Mutating an antibody Fv against Baculoviral IAP repeat containing 5

The target was Baculoviral IAP repeat containing 5: MEALLKELLSMYNYESRLRTFTNWPFVKNCKCTPENMAKAGFIHCRSANEPDVAKCFFCLIELEGWEPNDDPREEHAKRCSCGFLSLTKRFDDLTMEEYYMLEMMRLRIFLVSVK

The starting Fv, numbered sequentially along each chain, was: VH: EVQLVESGGGLVQPGGSLRLSCAASGFTYVPGSMNWVRQAPGKGLEWVGEISYKDGSDTTHYAESVKGRFTISRDDSKNSLYLQMNSLKTEDTAVYYCARARRITITGGRPVGSLSPWGQGTTVTVSS VL: DIVMTQTPLSLSVTPGQPASISCKSSQSLEYSNGMNVLNWVLQKPGQSPQRLIYEASNRASGVPDRFSGSGSGTDFTLKISRVEAEDVGVYYCMQGYLPYTFGQGTKLEIK

The predicted pose of the binder on its target:
């Protein structure tokens, strides 16, 4: 049961987002490292054979054409009022109420996207 | 740090054909949306066309002025972009640049982009 | 196609003085999230174009902070707070929907 619940929550987990960056092109001498991408809420989108496409798991903004000096948090914040990016504490420190409010926002965004 | 280098320009007669190449040089080449933009002598910039990946295959779009005459392709194994130009006209005389697009898509929206980096350009002259 | 109109087409500026270039589009460039998909590109003499500003107001990497972009909808402005000799060239606005279209260019010269 706990493993299934963790799968359902997996993209709120930093390590889960980080694991999506398996062949990400920007690893050294850059700001847009897999670690910084994951901290900013991004997951690596590899389904279209596009090596530098990333999407925020929460607000679903999709960015490509990254450059080494791009700061993922700054690039994300410039373009979207993302509920995940606006958090002032770590996910592990959220109350259950705070988590449900976030999840409701994420699901509404997702339901709009599937139309 | 990625540099784009065009080649294949030259002098050709009207009705002729020419193939341009754009190769990445430098540390990292990342394929994505690639574009051709041209600049006629003494004139401004004109977008020619785009190649991008969508759903596992290449998708192309062209300016009306070149549709049916120009074909964009790429070979990701060689990190190379190509522009095949057929039925050339004197109006096609220009410097041709390749450029990578940075693109953004919000859910349900159109992709939007900006062009960076740009290559150095290759000159095509179409005259009798 | 979205038509982009720049004014002025030519501009002579004393070094150290400000400069301002206007760009108007035939359609709104406001994207669904409220950002404006307007770019500024500089072509220095003998060089290829380079991106200066993207999304109306964001400076590209390495662009000095004396360059700033503003505007929304159909009206946009590029400002240079203190023009330097290295700023000479032709400035183009470009809208970011396919098919991409450019303004006519503004040639900046030093007096």
């Amino acid at each position: 049961m706990e493993a299934l619940l963790k799968e359902l929550l997996s993209m709120y987990n930093y390590e889960s987002r980080l694991r999506t960056f398996t062949n990400w092109p920007f690893v050294k001498n850059c700001k847009c490292t897999p670690e910084n991408m994951a901290k900013a809420g991004f997951i690596h989108c590899r389904s279209a054979n596009e090596p530098d496409v990333a999407k925020c798991f929460f607000c679903l903004i999709e960015l490509e054409g990254w450059e080494p000096n791009d700061d993922p948090r700054e690039e994300h914040a410039k373009r979207c009022s993302c509920g995940f990016l606006s958090l002032t504490k770590r996910f592990d420190d959220l109350t259950m109420e705070e988590y449900y409010m976030l999840e409701m926002m994420r699901l509404r965004i997702f339901l709009v996207s599937v139309k | 740090e990625v540099q784009l280098v065009e080649s294949g320009g030259g002098l050709v007669q009207p009705g002729g054909s020419l193939r341009l190449s754009c190769a990445a040089s430098g540390f990292t080449y990342v394929p994505g949306s690639m574009n051709w933009v041209r600049q006629a002598p003494g004139k401004g910039l004109e977008w020619v066309g785009e190649i991008s990946y969508k759903d596992g295959s290449d998708t192309t779009h062209y300016a009306e002025s070149v549709k049916g005459r120009f074909t964009i392709s790429r070979d990701d194994s060689k990190n190379s972009l190509y522009l095949q130009m057929n039925s050339l006209k004197t109006e096609d005389t220009a410097v041709y640049y390749c450029a990578r697009a940075r693109r953004i898509t919000i859910t349900g929206g159109r992709p939007v982009g900006s062009l960076s980096p740009w290559g150095q350009g290759t000159t095509v002259t179409v005259s009798s | 196609d979205i038509v982009m109109t720049q004014t002025p087409l030519s501009l002579s500026v004393t070094p150290g003085q400000p400069a301002s270039i206007s760009c108007k589009s035939s359609q709104s460039l406001e994207y669904s999230n409220g950002m404006n998909v307007l770019n500024w590109v500089l072509q220095k003499p003998g060089q290829s174009p380079q991106r200066l500003i993207y999304e109306a107001s964001n400076r590209a990497s390495g662009v000095p902070d004396r360059f700033s972009g503003s505007g929304s909808g159909t009206d946009f402005t590029l400002k240079i707070s203190r023009v330097e000799a290295e700023d000479v060239g032709v400035y183009y606005c470009m809208q970011g929907y396919l098919p991409y279209t450019f303004g006519q260019g503004t040639k900046l010269e030093i007096k």

Nothing was measured in the lab; every structure and every effect on binding was predicted by a model.

1. The first candidate carried heavy-chain Val30→Tyr in CDR-H1, where valine rested against the target's Pro51. As modeled, the mutation appeared to leave binding about the same. Tyrosine kept that contact and also reached the target's Phe26 and Asp52, but the extra surface brought no evident benefit, and the starting design remained the parent.

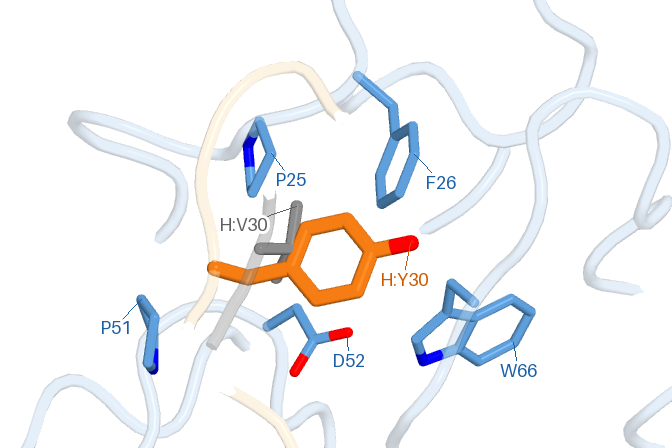
Heavy-chain Val30→Tyr, with the old side chain in gray, the new one in orange, and target residues including Phe26, Pro51 and Asp52 in blue. Throughout, dashed lines are the polar contacts of just the one model drawn; only those that persist from model to model count as bonds in the text.

2. Heavy-chain Ile104→Val shortened a CDR-H3 side chain that sat against the target's Ile61, Leu63 and Arg79. Once valine was in the sequence, predicted affinity was higher. It touched the same residues, so the contacts alone did not explain the gain, though a smaller branched side chain may have fitted the space more comfortably. This candidate became the parent.

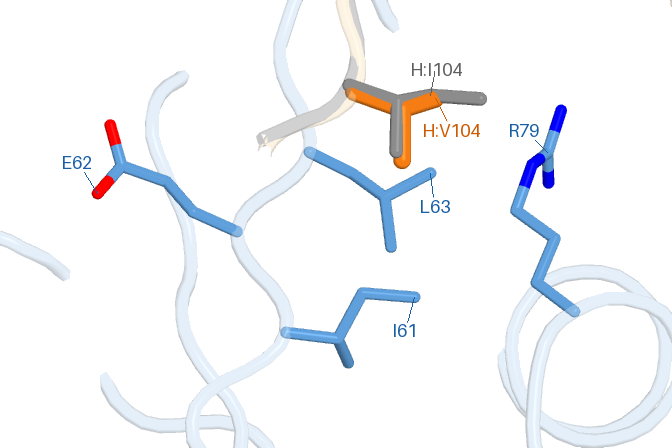
Heavy-chain Ile104→Val beside the target's Ile61, Leu63 and Arg79.

3. Heavy-chain Thr105→Lys changed a CDR-H3 residue whose backbone hydrogen-bonded to the backbone of the target's Glu62. The variant showed essentially unchanged binding in the prediction. The backbone bond, which needs no particular side chain, survived, and lysine formed no salt bridge with the glutamate. Threonine stayed.

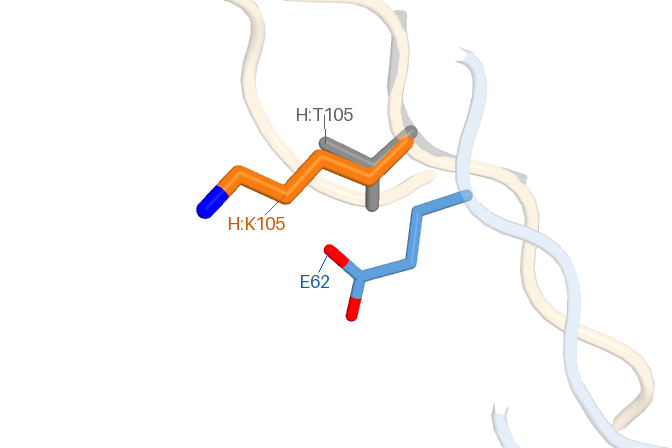
Heavy-chain Thr105→Lys beside the target's Glu62.

4. Heavy-chain Val30→Gly removed the side chain that met the target's Pro51. The Fv was predicted to be about as able to bind as its parent. Glycine only grazed the target's Ala48, Asn49 and Pro51, while heavy-chain Tyr29 met the target's Asn23 and heavy-chain Ser33 hydrogen-bonded to its Glu50. Those contacts may have compensated, or the side chain here may simply have mattered little. Valine was retained.

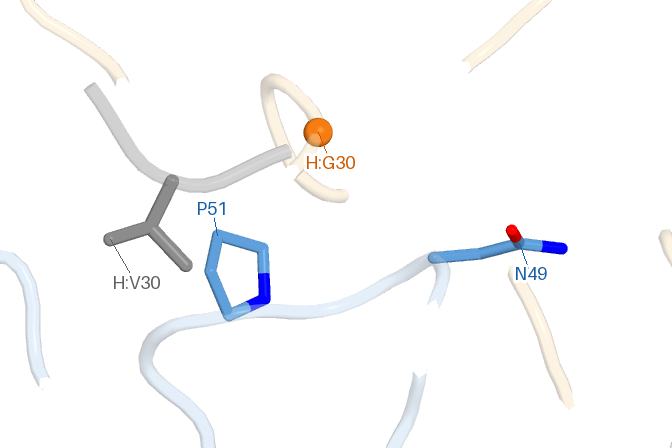
Heavy-chain Val30→Gly near the target's Asn49 and Pro51, with the parent overlaid on the new pose.

5. Heavy-chain Thr107→Asp replaced a CDR-H3 threonine that hydrogen-bonded to the backbone of the target's Cys59 and leaned on its helical residues Val112 and Ser113. After the mutation, computed affinity was roughly level with the parent's. Aspartate kept only the Val112 contact, suggesting that threonine's hydrogen bond contributed little overall. The mutation was not carried forward.

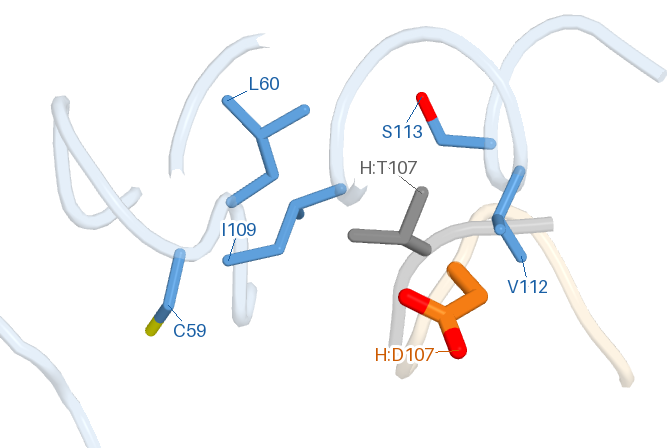
Heavy-chain Thr107→Asp near the target's Cys59, Val112 and Ser113.

6. Heavy-chain Arg100→Tyr altered a CDR-H3 residue that formed a salt bridge with the target's Asp52 and lay against its Gly65. The predicted effect on binding was a probable impairment. Tyrosine still covered Gly65, and heavy-chain Pro31 gained contact with the target's Pro51, but the salt bridge was gone. Packing apparently could not replace the charge pairing, so arginine stayed.

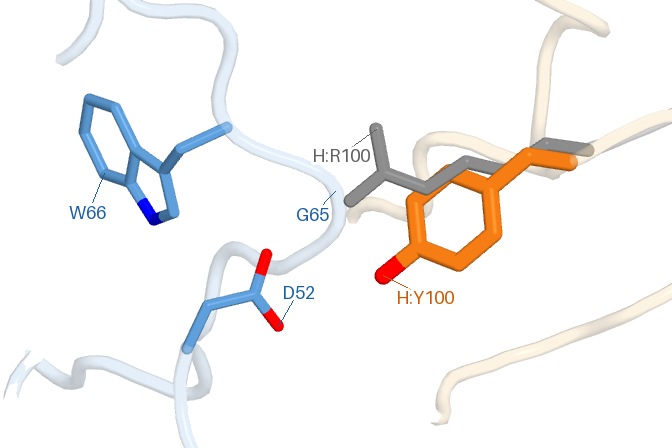
Heavy-chain Arg100→Tyr with the target's Asp52, Gly65 and Trp66.

7. Heavy-chain Arg103→Ser changed a CDR-H3 residue that engaged the target's Glu64 through packing, a salt bridge and a hydrogen bond between backbones. When modeled, the mutation appeared to impair binding. Serine preserved the backbone bond and still touched the glutamate, which pointed to the missing salt bridge as the likely cost. The parent was kept.

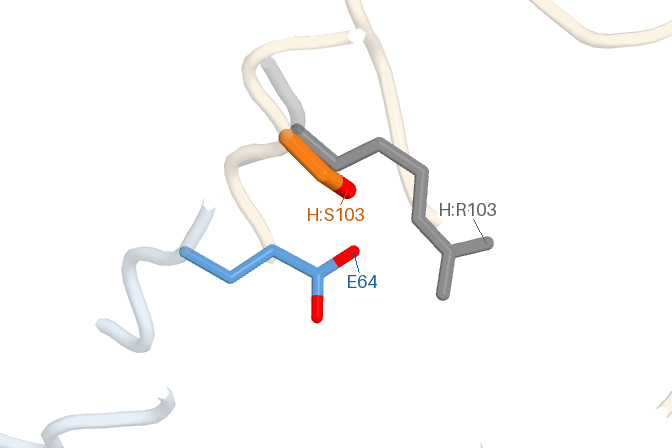
Heavy-chain Arg103→Ser beside the target's Glu64.

8. Light-chain Asn33→Gln lengthened a CDR-L1 side chain that hydrogen-bonded to the backbone of the target's Arg79. With glutamine in place, affinity was expected to be higher. Glutamine itself made no lasting contact, but light-chain Ser32 took over the bond to Arg79. Farther away, heavy-chain Arg74 formed a salt bridge with the target's Glu50, and heavy-chain Thr107 reached its Ile109. The benefit was probably indirect, perhaps through a shift in how the Fv sat. This candidate, which also carried heavy-chain Val104, became the parent.

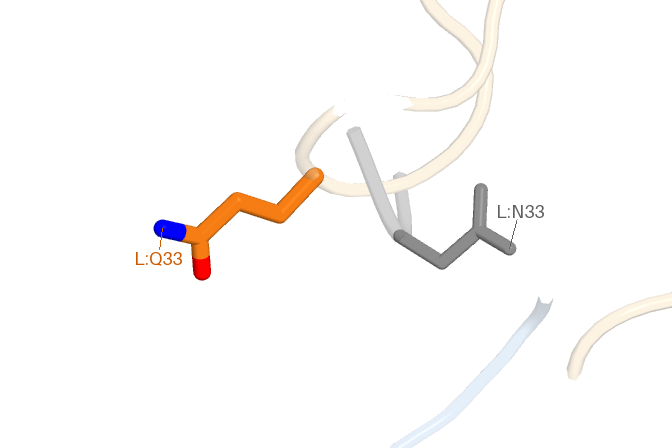
Light-chain Asn33→Gln, with the parent overlaid on the new pose and no target residue near enough to draw.

9. Heavy-chain Ile106→Phe put an aromatic ring in CDR-H3 where isoleucine touched the target's Ile61. The variant showed reduced binding in the model. Phenylalanine kept that contact and reached the target's Arg79 and Cys80, while light-chain Tyr54 and Glu55 gained contacts. However, heavy-chain Arg74 lost its salt bridge, light-chain Ser32 its hydrogen bond, and heavy-chain Tyr53 its contact with the target's Ser47. The ring may have nudged the Fv out of position, and isoleucine stayed.

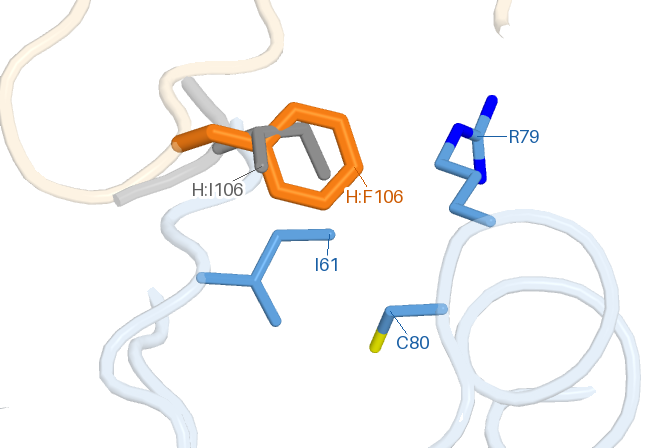
Heavy-chain Ile106→Phe with the target's Ile61, Arg79 and Cys80.

10. Heavy-chain Arg102→Leu replaced a CDR-H3 arginine that formed salt bridges with the target's Glu67, Asp70 and Glu75 while lying near its like-charged Arg79. The mutation was predicted to leave the Fv far less able to bind. Leucine merely brushed the target's Glu64, Gly65 and Arg79, and the heavy-chain Arg74 salt bridge also disappeared. Leaving the acidic cluster without this positive partner probably outweighed both the relief from repulsion and the contacts gained elsewhere. The parent stood.

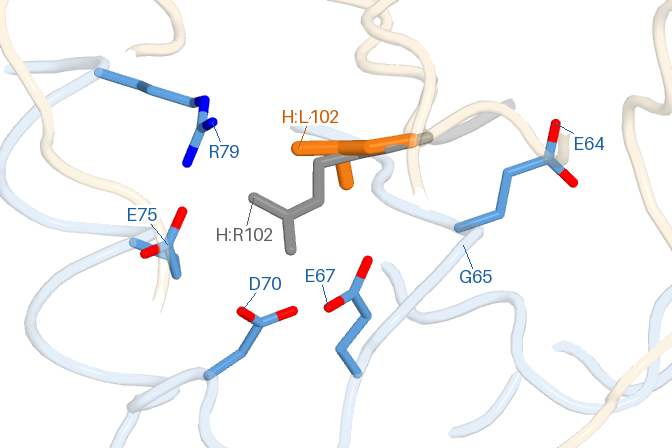
Heavy-chain Arg102→Leu among the target's Glu67, Asp70, Glu75 and Arg79.

11. Heavy-chain Ile106→Asp introduced a negative charge where isoleucine met the target's Ile61. After the mutation, the Fv showed a loss in computed affinity relative to the parent. Aspartate found no stable partner, and although new contacts appeared elsewhere, heavy-chain Arg74 and light-chain Ser32 lost their bonds to the target. A small charged group was probably a poor match for a hydrophobic neighbor, and the mutation was dropped.

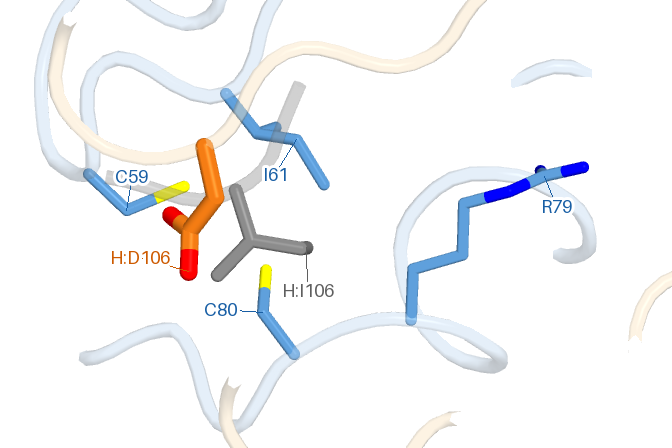
Heavy-chain Ile106→Asp near the target's Cys59, Ile61, Arg79 and Cys80.

12. Heavy-chain Val104→Tyr enlarged the side chain lying against the target's Ile61, Leu63 and Arg79. The prediction for binding was a large impairment. Tyrosine kept Leu63 and Arg79 but lost Ile61, and the light-chain Ser32 hydrogen bond went too. Together with the preference for valine over isoleucine, this suggested a site with little spare room. Valine stayed.

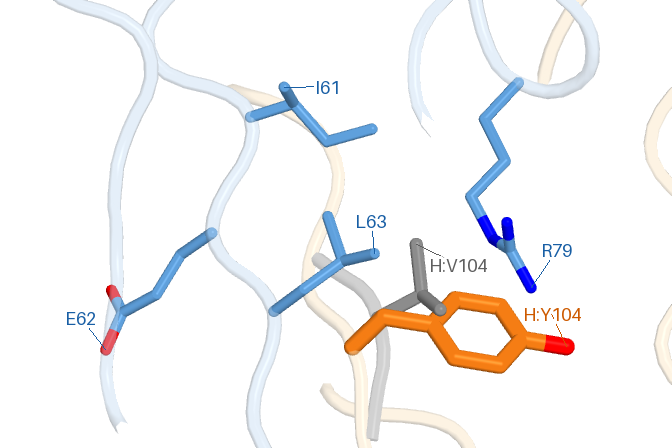
Heavy-chain Val104→Tyr beside the target's Ile61, Leu63 and Arg79.

13. Heavy-chain Ile106→Gln placed a neutral amide at the contact with the target's Ile61. As modeled, it appeared to weaken binding. Glutamine still touched Ile61 and hydrogen-bonded to the backbone of the target's Arg79. The light chain gained contacts, but heavy-chain Tyr53 and Arg74 lost interactions around the target's Ser47 and Glu50. With aromatic, acidic and amide replacements all faring worse, isoleucine's branched, nonpolar shape seemed to matter, and it was retained.

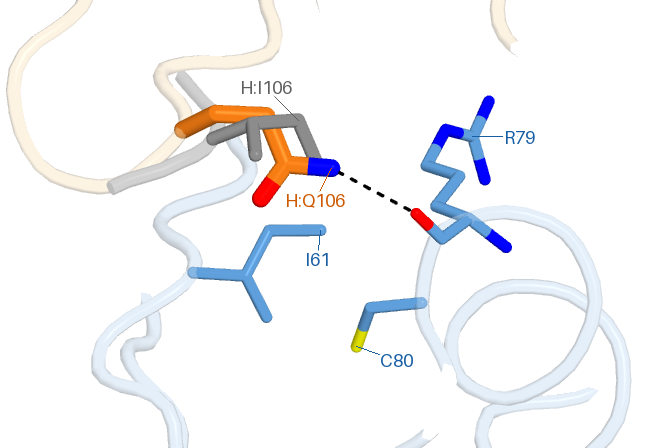
Heavy-chain Ile106→Gln with the target's Ile61, Arg79 and Cys80.

14. Heavy-chain Thr107→Pro replaced a threonine that, in this parent, hydrogen-bonded to the backbone of the target's Cys59 and touched its Ile109, Val112 and Ser113. Once proline was in the sequence, predicted affinity rose. The ring settled against the target's Leu60, Ile109 and Ser113, although the Cys59 bond and the light-chain Ser32 bond were lost. Proline may have suited this largely nonpolar patch while also stiffening the loop. This candidate became the parent.

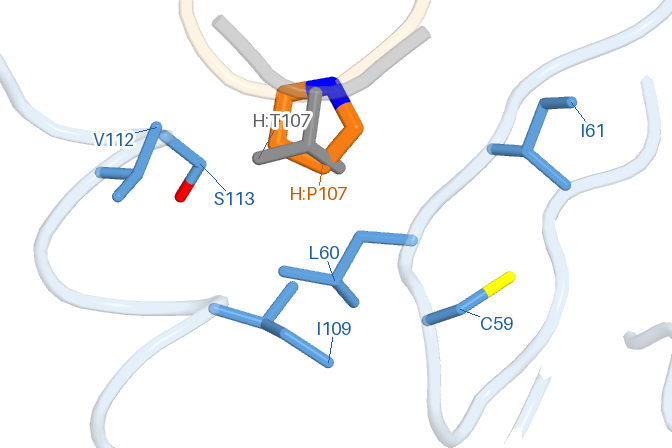
Heavy-chain Thr107→Pro near the target's Cys59, Leu60, Ile109 and Ser113.

15. Heavy-chain Pro107→Ser exchanged the ring resting on the target's Leu60, Ile109 and Ser113 for a small polar side chain. The variant showed reduced binding in the prediction. Serine only skimmed those residues and the target's Cys59, consistent with a loss of proline's packing, its rigidity or both. Proline was kept.

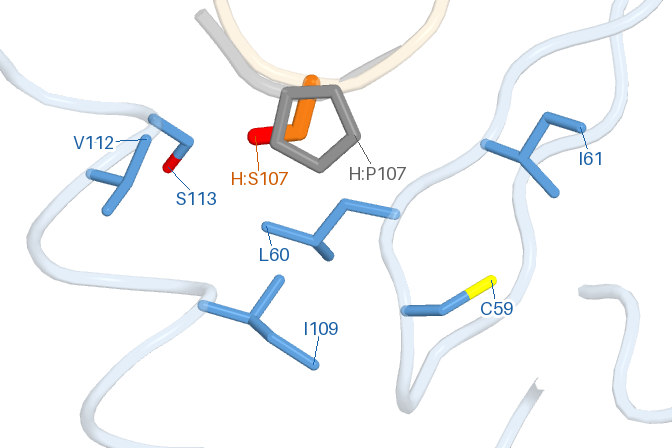
Heavy-chain Pro107→Ser near the target's Cys59, Leu60, Ile109 and Ser113.

The best design was candidate 14, which combined heavy-chain Ile104→Val and Thr107→Pro with light-chain Asn33→Gln. It was predicted to bind far better than the starting Fv, and its interface was modeled with confidence.

Its sequence was: VH: EVQLVESGGGLVQPGGSLRLSCAASGFTYVPGSMNWVRQAPGKGLEWVGEISYKDGSDTTHYAESVKGRFTISRDDSKNSLYLQMNSLKTEDTAVYYCARARRVTIPGGRPVGSLSPWGQGTTVTVSS VL: DIVMTQTPLSLSVTPGQPASISCKSSQSLEYSQGMNVLNWVLQKPGQSPQRLIYEASNRASGVPDRFSGSGSGTDFTLKISRVEAEDVGVYYCMQGYLPYTFGQGTKLEIK

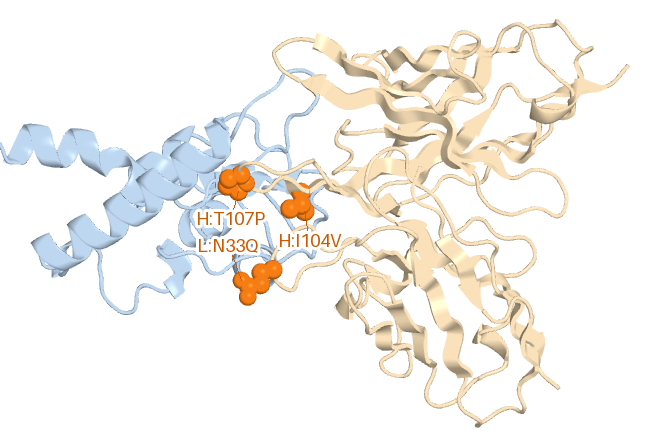
The final complex, with the target in pale blue, the Fv in pale orange and the side chains that differ from the start as orange spheres.

The predictions favored an interface carried by heavy-chain CDR-H3, with positive charges facing the target's acidic residues. Heavy-chain Arg102, paired with the target's Asp70 and Glu75 in the final model, was the costliest of the arginines to replace. Heavy-chain Arg100 and Arg103 were also preferred, opposite the target's Asp52 and Glu64. The backbone at heavy-chain positions 103 and 105 paired with the target strand bearing Glu64 and Glu62. Around this core, heavy-chain Tyr53 and Arg74 met the target's Glu50, while light-chain Arg51, Tyr54 and Glu55 made polar contacts, though none of these was mutated.

Beside the charges, the predictions favored compact nonpolar residues in the heavy chain: valine at 104 against the target's Ile61 and Leu63, isoleucine at 106 against its Ile61, and proline at 107 against its Leu60 and Ile109. Glutamine was preferred at light-chain 33, apparently indirectly, while heavy-chain 30 and 105 tolerated the replacements tried. The heavy-chain changes to avoid were removing those CDR-H3 arginines, placing aromatic bulk at 104 or 106, making 106 polar or acidic, and trading Pro107 for serine.